Side-chain swaps in a minibinder against a DDE domain-containing protein

The target was a DDE domain-containing protein from Pseudomonadota.

Target sequence: MGYSWRVDETYVKVKGEWTYLYRALDKKGHTIDFYLSATRNTQAAKRFLGKALKSMKPWAHPSAINTDKAPAYRSAIAELKAEGKSLLDIVHRQVKYLNNIIEADHGKLKRLINPVRGFKSMKTAYATIKGFELMRMVKKGQLDIWKLRQGLTGEIWLIERQFGIYRT

Starting binder: SMSEEAHKKYKEIFMAIARVVAREALDDDDEDEDEEEAKEEAIMARIEEEFDERAKDYDDSDESAKDLFYDLMAILAEQLDDVDENN

Structure prediction before any mutation:
């Protein structure tokens, strides 16, 4: 059995307006990737899933993506498959119980972000959220999962060297 | 209060995270590399001063260090927003 993702979104205030933070977690609650979008639609879900899939090493691609029943995810996954940007055998599950895991994690992330007075730009919001995710990964001991990613691994590796956490 | 050993350890960890954040926020294809580097170093110098000042109110526990990191990250975000707002 391959890797299984839980995908959902929450919202963050930027320039006084609500924006949408997409997140993918594994079944243990470790962060796979995130994406900040001004919109909440099929195209935003597609951009996020495409980004997250592209960032994974080929052997680490998910065999299942679990979401709520919102139609945007179903449409996004179908489009990615049709464009050859995802494995055709990825199973999309629309489930109620997804909310127990990812909703609790969204609550933790929102508590970490809420003390910050709203962001003034999308760029600063993204950078700051990346910082919060890195701090969470250190605290949760999640750094091993980031070895599966292609684009973020170098930054995590630097953090691991500073912490003395990573060992072969 | 935080021991000297813990202070040095947590400072190295936070400053590494902070530099990743600053580089991400300040990356601008239209800016001179020297100007970007100057902005980054100014941000890093200021957040380092904030670390040293605020660490006095925290202890050696991981939970206390977490609270310090969150407070400093909020300050860093505001500094970066101020730079971006002026561009």
């Amino acid at each position: 059995m391959g890797y299984s993702w839980r995908v959902d979104e929450t919202y963050v205030k930027v320039k006084g307006e609500w924006t949408y933070l997409y997140r993918a977690l594994d079944k243990k609650g470790h962060t796979i990737d995130f994406y900040l979008s001004a919109t909440r639609n099929t195209q935003a879900a597609k951009r996020f899933l495409g980004k997250a899939l592209k960032s994974m090493k080929p052997w680490a691609h998910p065999s299942a993506i679990n979401t709520d029943k919102a139609p945007a995810y179903r449409s996004a996954i179908a489009e990615l498959k049709a464009e050859g940007k995802s494995l055709l055998d990825i199973v999309h599950r629309q489930v109620k119980y997804l909310n127990n895991i990812i909703e609790a994690d969204h609550g933790k992330l929102k508590r970490l972000i809420n003390p910050v007075r709203g962001f003034k730009s999308m760029k600063t919001a993204y950078a700051t959220i990346k910082g919060f995710e890195l701090m969470r990964m250190v605290k949760k001991g999640q750094l091993d999962i980031w070895k599966l990613r292609q684009g973020l691994t170098g930054e995590i590796w630097l953090i691991e060297r500073q912490f003395g956490i990573y060992r072969t | 209060s935080m021991s000297e050993e813990a202070h040095k350890k947590y400072k190295e960890i936070f400053m590494a995270i902070a530099r990743v954040v600053a580089r991400e926020a300040l990356d601008d294809d239209d800016e001179d590399e020297d100007e970007e580097e100057a902005k980054e170093e100014a941000i890093m110098a200021r957040i380092e001063e904030e670390f040293d000042e605020r660490a006095k109110d925290y202890d050696d526990s991981d939970e206390s260090a977490k609270d310090l990191f969150y407070d400093l990250m909020a300050i860093l975000a505001e500094q970066l927003d101020d730079v971006d707002e002026n561009n």

Nothing here was measured: all structures and binding effects were computational predictions.

Mutant 1. For I17V+A77L, the predicted verdict against the starting design was strongly unfavorable. In the binder's first helix, Ile17 had rested on the target's Gly131, Leu134 and Met135; the shorter valine lost Leu134. In the third helix, Ala77 had sat against the target's Thr128, which leucine only grazed. The pose shifted, and neither swap could be blamed individually.

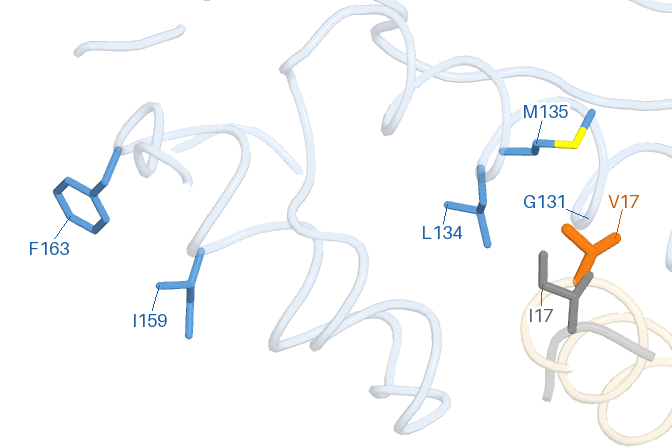
I17V near the target's Gly131, Leu134 and Met135, with the old side chain gray, the new one orange and target residues blue. Dashes in these pictures mark polar contacts in a single prediction; the text counts only contacts that most of the models share.

Mutant 2. With A74P, the binder's predicted hold tightened. Ala74, in the third helix, had hardly reached the target's Val116, whereas proline nestled against both Pro115 and Val116. Proline often strains a helix, but here its ring seemed to supply useful nonpolar surface. The binder's Phe14 also gained the target's Met135. This mutant became the current lead.

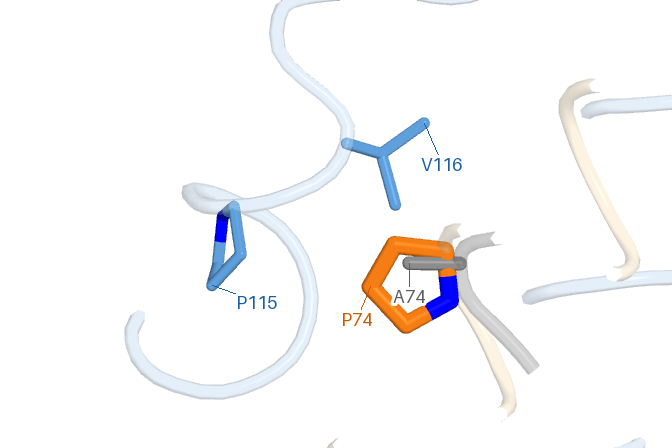
A74P beside the target's Pro115 and Val116.

Mutant 3. Swapping in V20T+D28P gave a weaker predicted binder than the current lead. Val20, in the first helix, had touched the target's Lys130, Leu134 and Ile159; the more polar threonine kept only Leu134. In the loop, Pro28 made no lasting contact, and the binder's neighboring Asp27 traded its backbone hydrogen bond to the target's Lys123 for a salt bridge. Either change might have been costly.

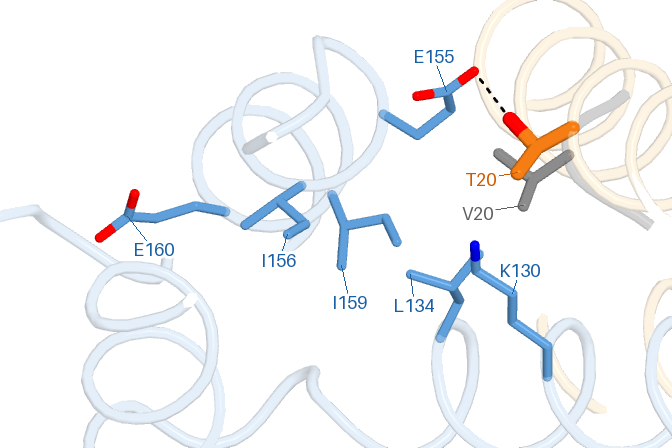
V20T near the target's Lys130, Leu134 and Ile159.

Mutant 4. D27A and the current lead were predicted to bind about equally, so the lead stayed. This loop residue hydrogen-bonded to the target's Lys123 through its backbone, which alanine did too. The acidic side chain appeared dispensable.

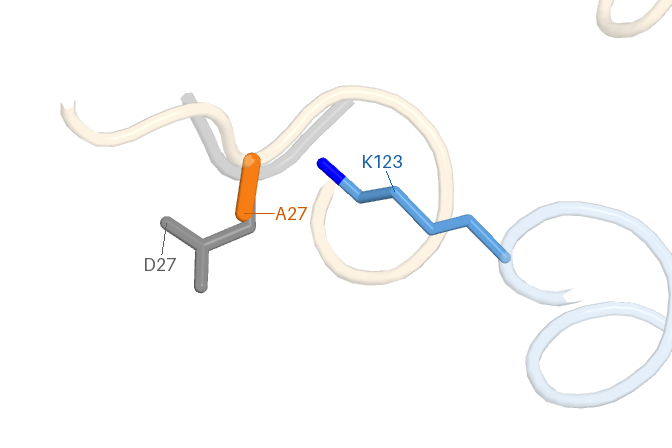
D27A beside the target's Lys123.

Mutant 5. Judged against the current lead, I13S+A77L had a far looser predicted hold. The binder's Ile13 had lacked a stable target contact in the lead, while Ala77 lay against the target's Thr128. The mutant could not be placed reliably on the target, so there were no trustworthy new contacts to explain the loss.

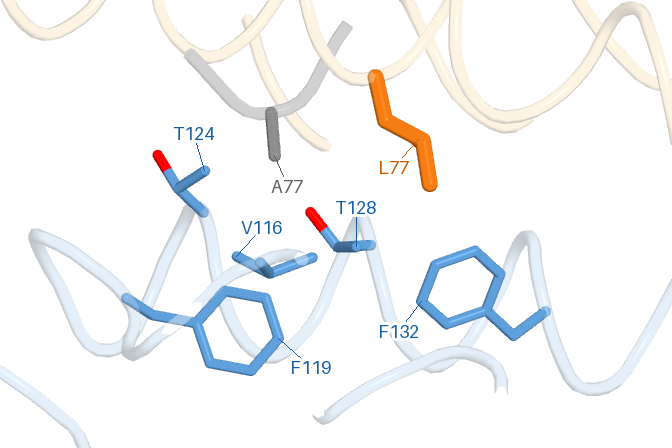
A77L with the target's Val116, Phe119 and Thr128.

Mutant 6. With D27S+M73D in place, the binder was predicted to fall far short of the current lead. Ser27 preserved the backbone bond to the target's Lys123. Met73, in the third helix, had spread across the target's Thr128, Gly131, Phe132 and Met135; aspartate instead met Leu112, Phe132 and Met135. Putting a charge among these greasy side chains was the likely cost, though that swap was not tested alone.

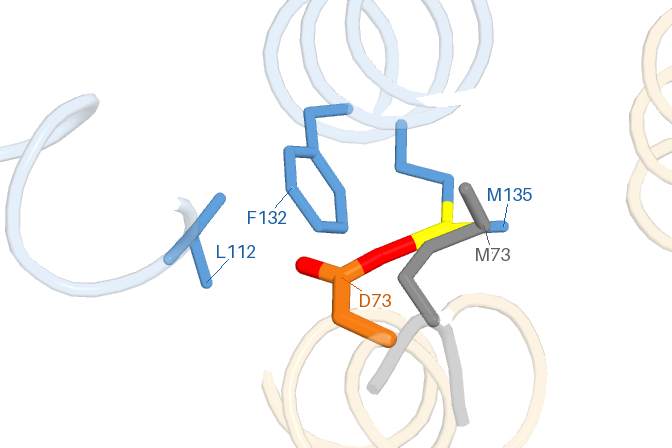
M73D near the target's Leu112, Phe132 and Met135, with the old binder overlaid on the new pose.

Mutant 7. Looking at I17T+D27Q, the computed verdict was heavily unfavorable. Gln27 kept the backbone bond to the target's Lys123. Thr17 still reached the target's Leu134 and Met135 but lost Gly131, and the binder's Met73 came off the target's Thr128. A hydroxyl on this nonpolar patch was the more plausible culprit of the two changes.

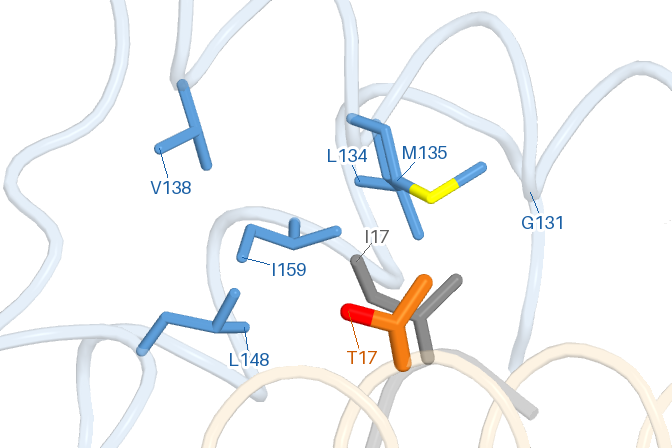
I17T near the target's Gly131, Leu134 and Met135.

Mutant 8. With A25V+M73I, the modelled hold loosened greatly. At the end of the first helix, valine merely brushed the target's Lys123 and Ala127, much as alanine had. Ile73 retained the target's Gly131, Phe132 and Met135 but lost Thr128, and the binder's Pro74 slipped off the target's Pro115. A branched side chain may have fitted less well than flexible methionine, although Val25 could also have contributed.

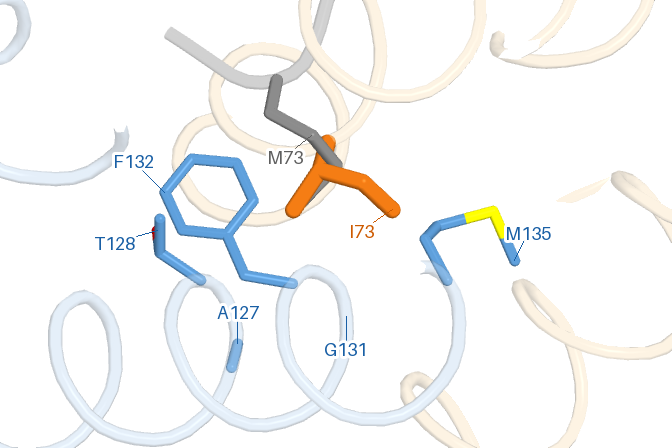
M73I near the target's Thr128, Gly131, Phe132 and Met135.

Mutant 9. Swapping in V20L left predicted binding about level with the current lead, which was retained. Leucine exchanged valine's contacts with the target's Lys130, Leu134 and Ile159 for Glu155. That tolerance suggested position 20 needed no exact fit.

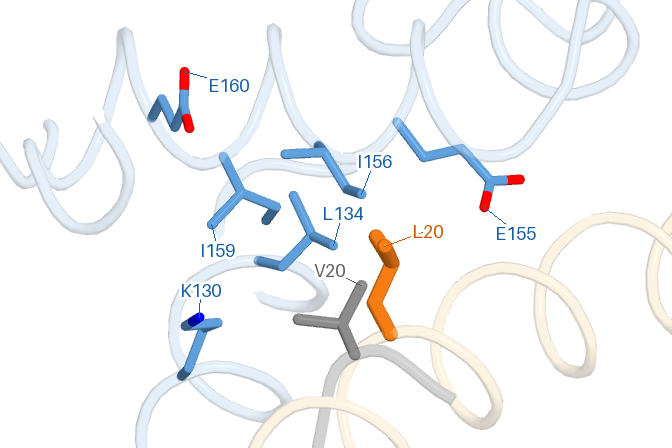
V20L near the target's Leu134, Glu155 and Ile159.

Mutant 10. I17V alone and the current lead came out about even in predicted binding, and the swap was not kept. Here valine maintained isoleucine's contacts with the target's Gly131, Leu134 and Met135. A slightly smaller nonpolar residue seemed sufficient, which turned suspicion for mutant 1 toward A77L.

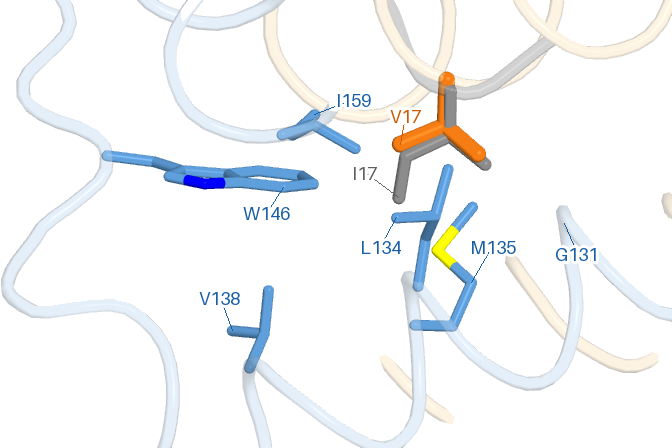
I17V against the target's Gly131, Leu134 and Met135.

Mutant 11. Compared with the current lead, A25D had a looser predicted hold. Alanine had only skimmed the target's Lys123, Thr124 and Ala127; aspartate hydrogen-bonded to Thr124, through both that residue's backbone and side chain, and made a backbone bond to Lys123. These gains did not explain the result. Perhaps stripping water from the carboxylate cost more than the bonds repaid.

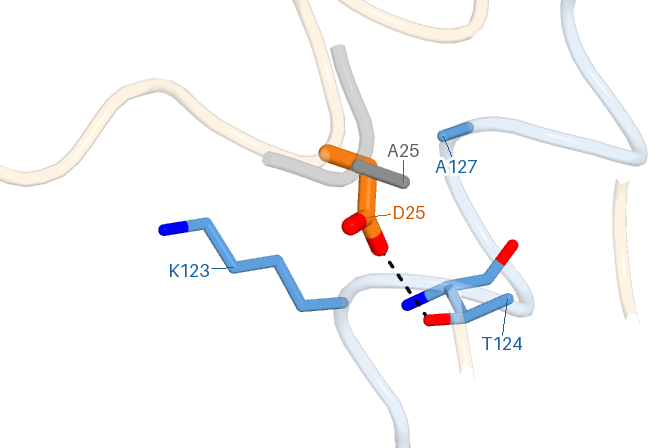
A25D near the target's Lys123, Thr124 and Ala127.

Mutant 12. With E78Q+D81L, the binder was predicted to underperform the current lead by a wide margin. Position 78, in the third helix, had no persistent target contact before or after. Nearby Asp81 had hydrogen-bonded to the target's Lys120 backbone and to Thr124. Leucine's side chain could do neither and leaned on the target's Val116 and Phe119. The pose moved, and the binder's Ile17 and Val20 left the target's Leu134. Losing a polar anchor was the likeliest explanation.

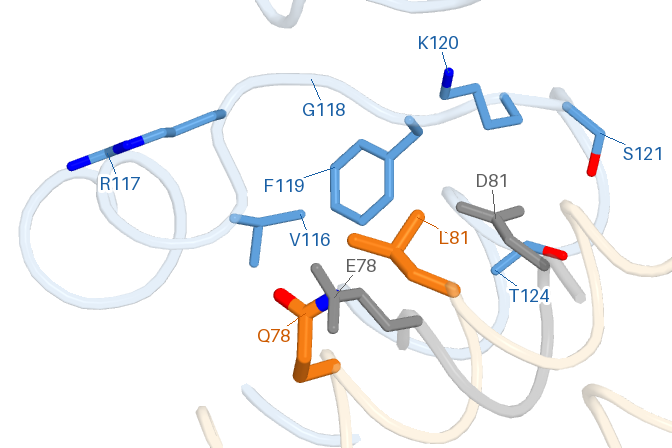
D81L and E78Q near the target's Val116, Phe119, Lys120 and Thr124.

Mutant 13. For E78K, the predicted verdict was neutral, and the current lead stood. Glutamate had made no stable contact, and lysine brought a positive charge close to the target's Lys120. Any repulsion seemed minor, perhaps because both side chains could stay in water.

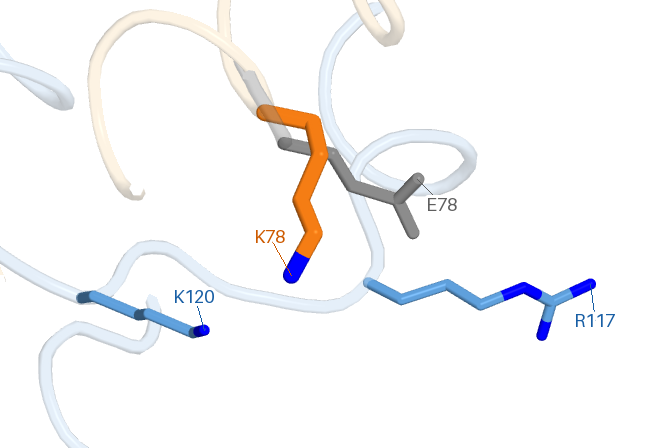
E78K near the target's Arg117 and Lys120.

Mutant 14. With V20I+F69M, the predicted hold tightened. Ile20 kept the target's Leu134 while giving up Lys130 and Ile159, and Met69, in the third helix, lay against the target's Met135 as phenylalanine had. Both positions stayed nonpolar, but the contacts did not account for the gain, and neither swap could claim it alone. This mutant, still carrying A74P, became the current lead.

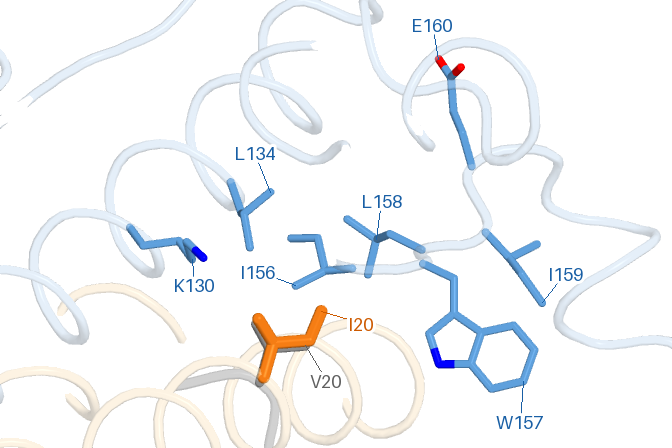
V20I near the target's Lys130, Leu134 and Ile159.

Mutant 15. Swapping in D81E produced a weaker predicted binder than the current lead. Glutamate kept the hydrogen bond to the target's Lys120 backbone and added packing on Phe119, but lost the bond to Thr124. Since the charge was unchanged, aspartate's shorter reach appeared to matter.

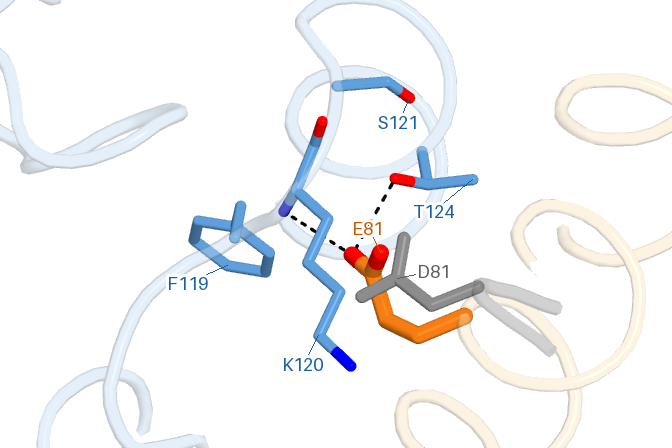
D81E near the target's Phe119, Lys120 and Thr124.

Mutant 16. D27G and the current lead were predicted to bind much the same, so Asp27 remained. Even glycine preserved the backbone bond to the target's Lys123, reinforcing the idea that this contact needed no side chain.

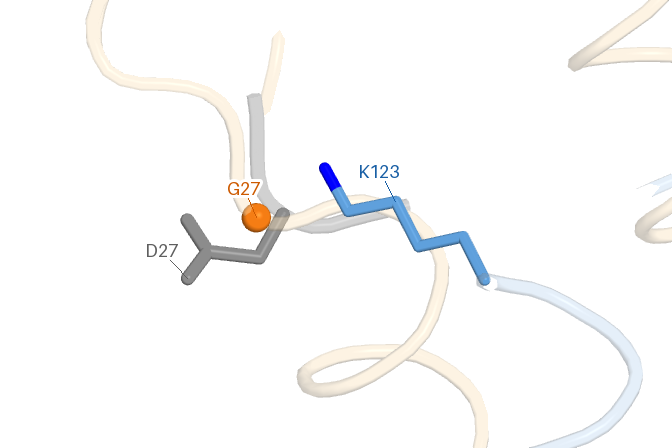
D27G beside the target's Lys123.

Mutant 17. Judged against the current lead, A77L by itself had a looser predicted hold. Leucine left the target's Thr128 for Val116 and Phe119. Meanwhile the binder's Pro74 lost the target's Pro115 and Val116, and its Asp81 lost the bond to the target's Lys120 backbone. The extra bulk apparently displaced useful neighbors, consistent with mutants 1 and 5.

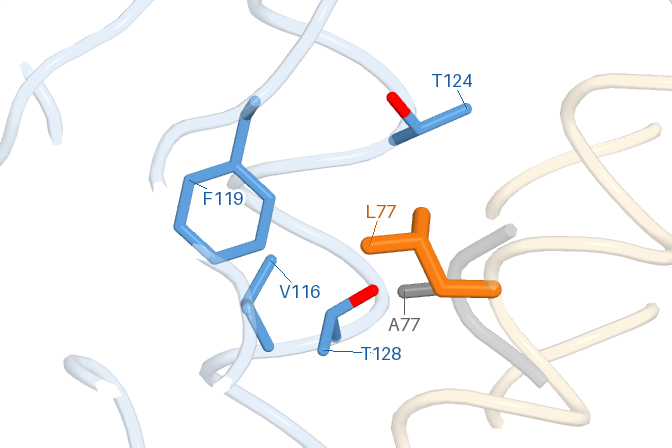
A77L near the target's Val116, Phe119 and Thr128.

Mutant 18. With A16L+D81E in place, the binder was expected to bind less well than the current lead. In the first helix, Leu16 reached the target's Ile159, where alanine had made no lasting contact. Glu81 held the hydrogen bonds to both Lys120 and Thr124 of the target this time, but the pose shifted, and the binder's Ile17, Ile20 and Met73 each lost packing. Glutamate may have been too long to make those bonds without moving the binder, although Leu16 could have driven the shift.

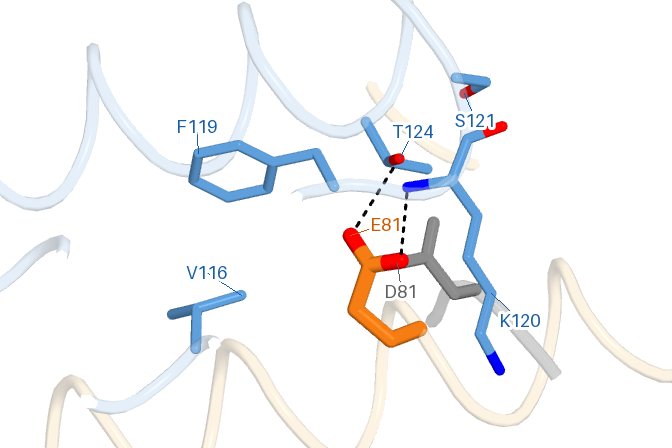
D81E near the target's Phe119, Lys120 and Thr124.

The best design overall was mutant 14, carrying V20I+F69M+A74P. It was predicted to bind better than the starting design, with a confidently modelled interface.

Final binder: SMSEEAHKKYKEIFMAIARIVAREALDDDDEDEDEEEAKEEAIMARIEEEFDERAKDYDDSDESAKDLMYDLMPILAEQLDDVDENN

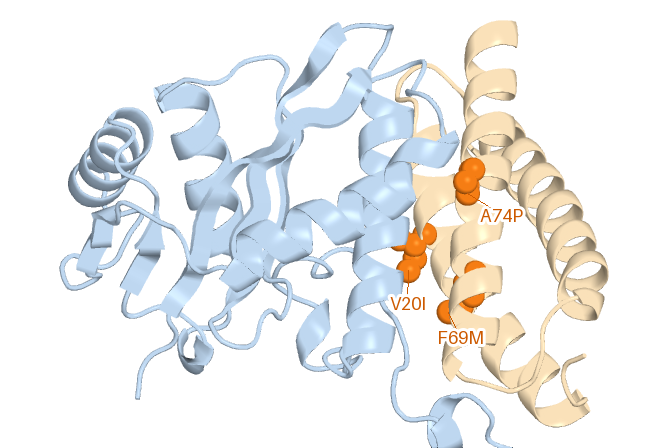
The final complex, with the target pale blue, the binder pale orange and the side chains changed by V20I+F69M+A74P as orange spheres.

So what did this target want? The predictions favored nonpolar cover for its helical surface around Gly131, Phe132, Leu134 and Met135: isoleucine or valine at binder position 17, methionine at 73, and isoleucine at 20 together with methionine at 69. They favored proline at 74 against the target's Pro115 and Val116, a small alanine at 77 against its Thr128, and aspartate at 81 bonding to its Lys120 backbone and Thr124. The binder's Tyr70 packing, and salt bridges from its Glu24 and Glu85 to the target's Lys130 and Lys120, also featured in the final interface but were never varied. Binder positions 27 and 78 tolerated change.

The predictions argued against leucine at binder position 77, glutamate at 81 and aspartate at 25. Less firmly, because these came only in paired swaps, they disfavored polar residues at 17, 20 and 73, isoleucine at 73 and leucine at 81.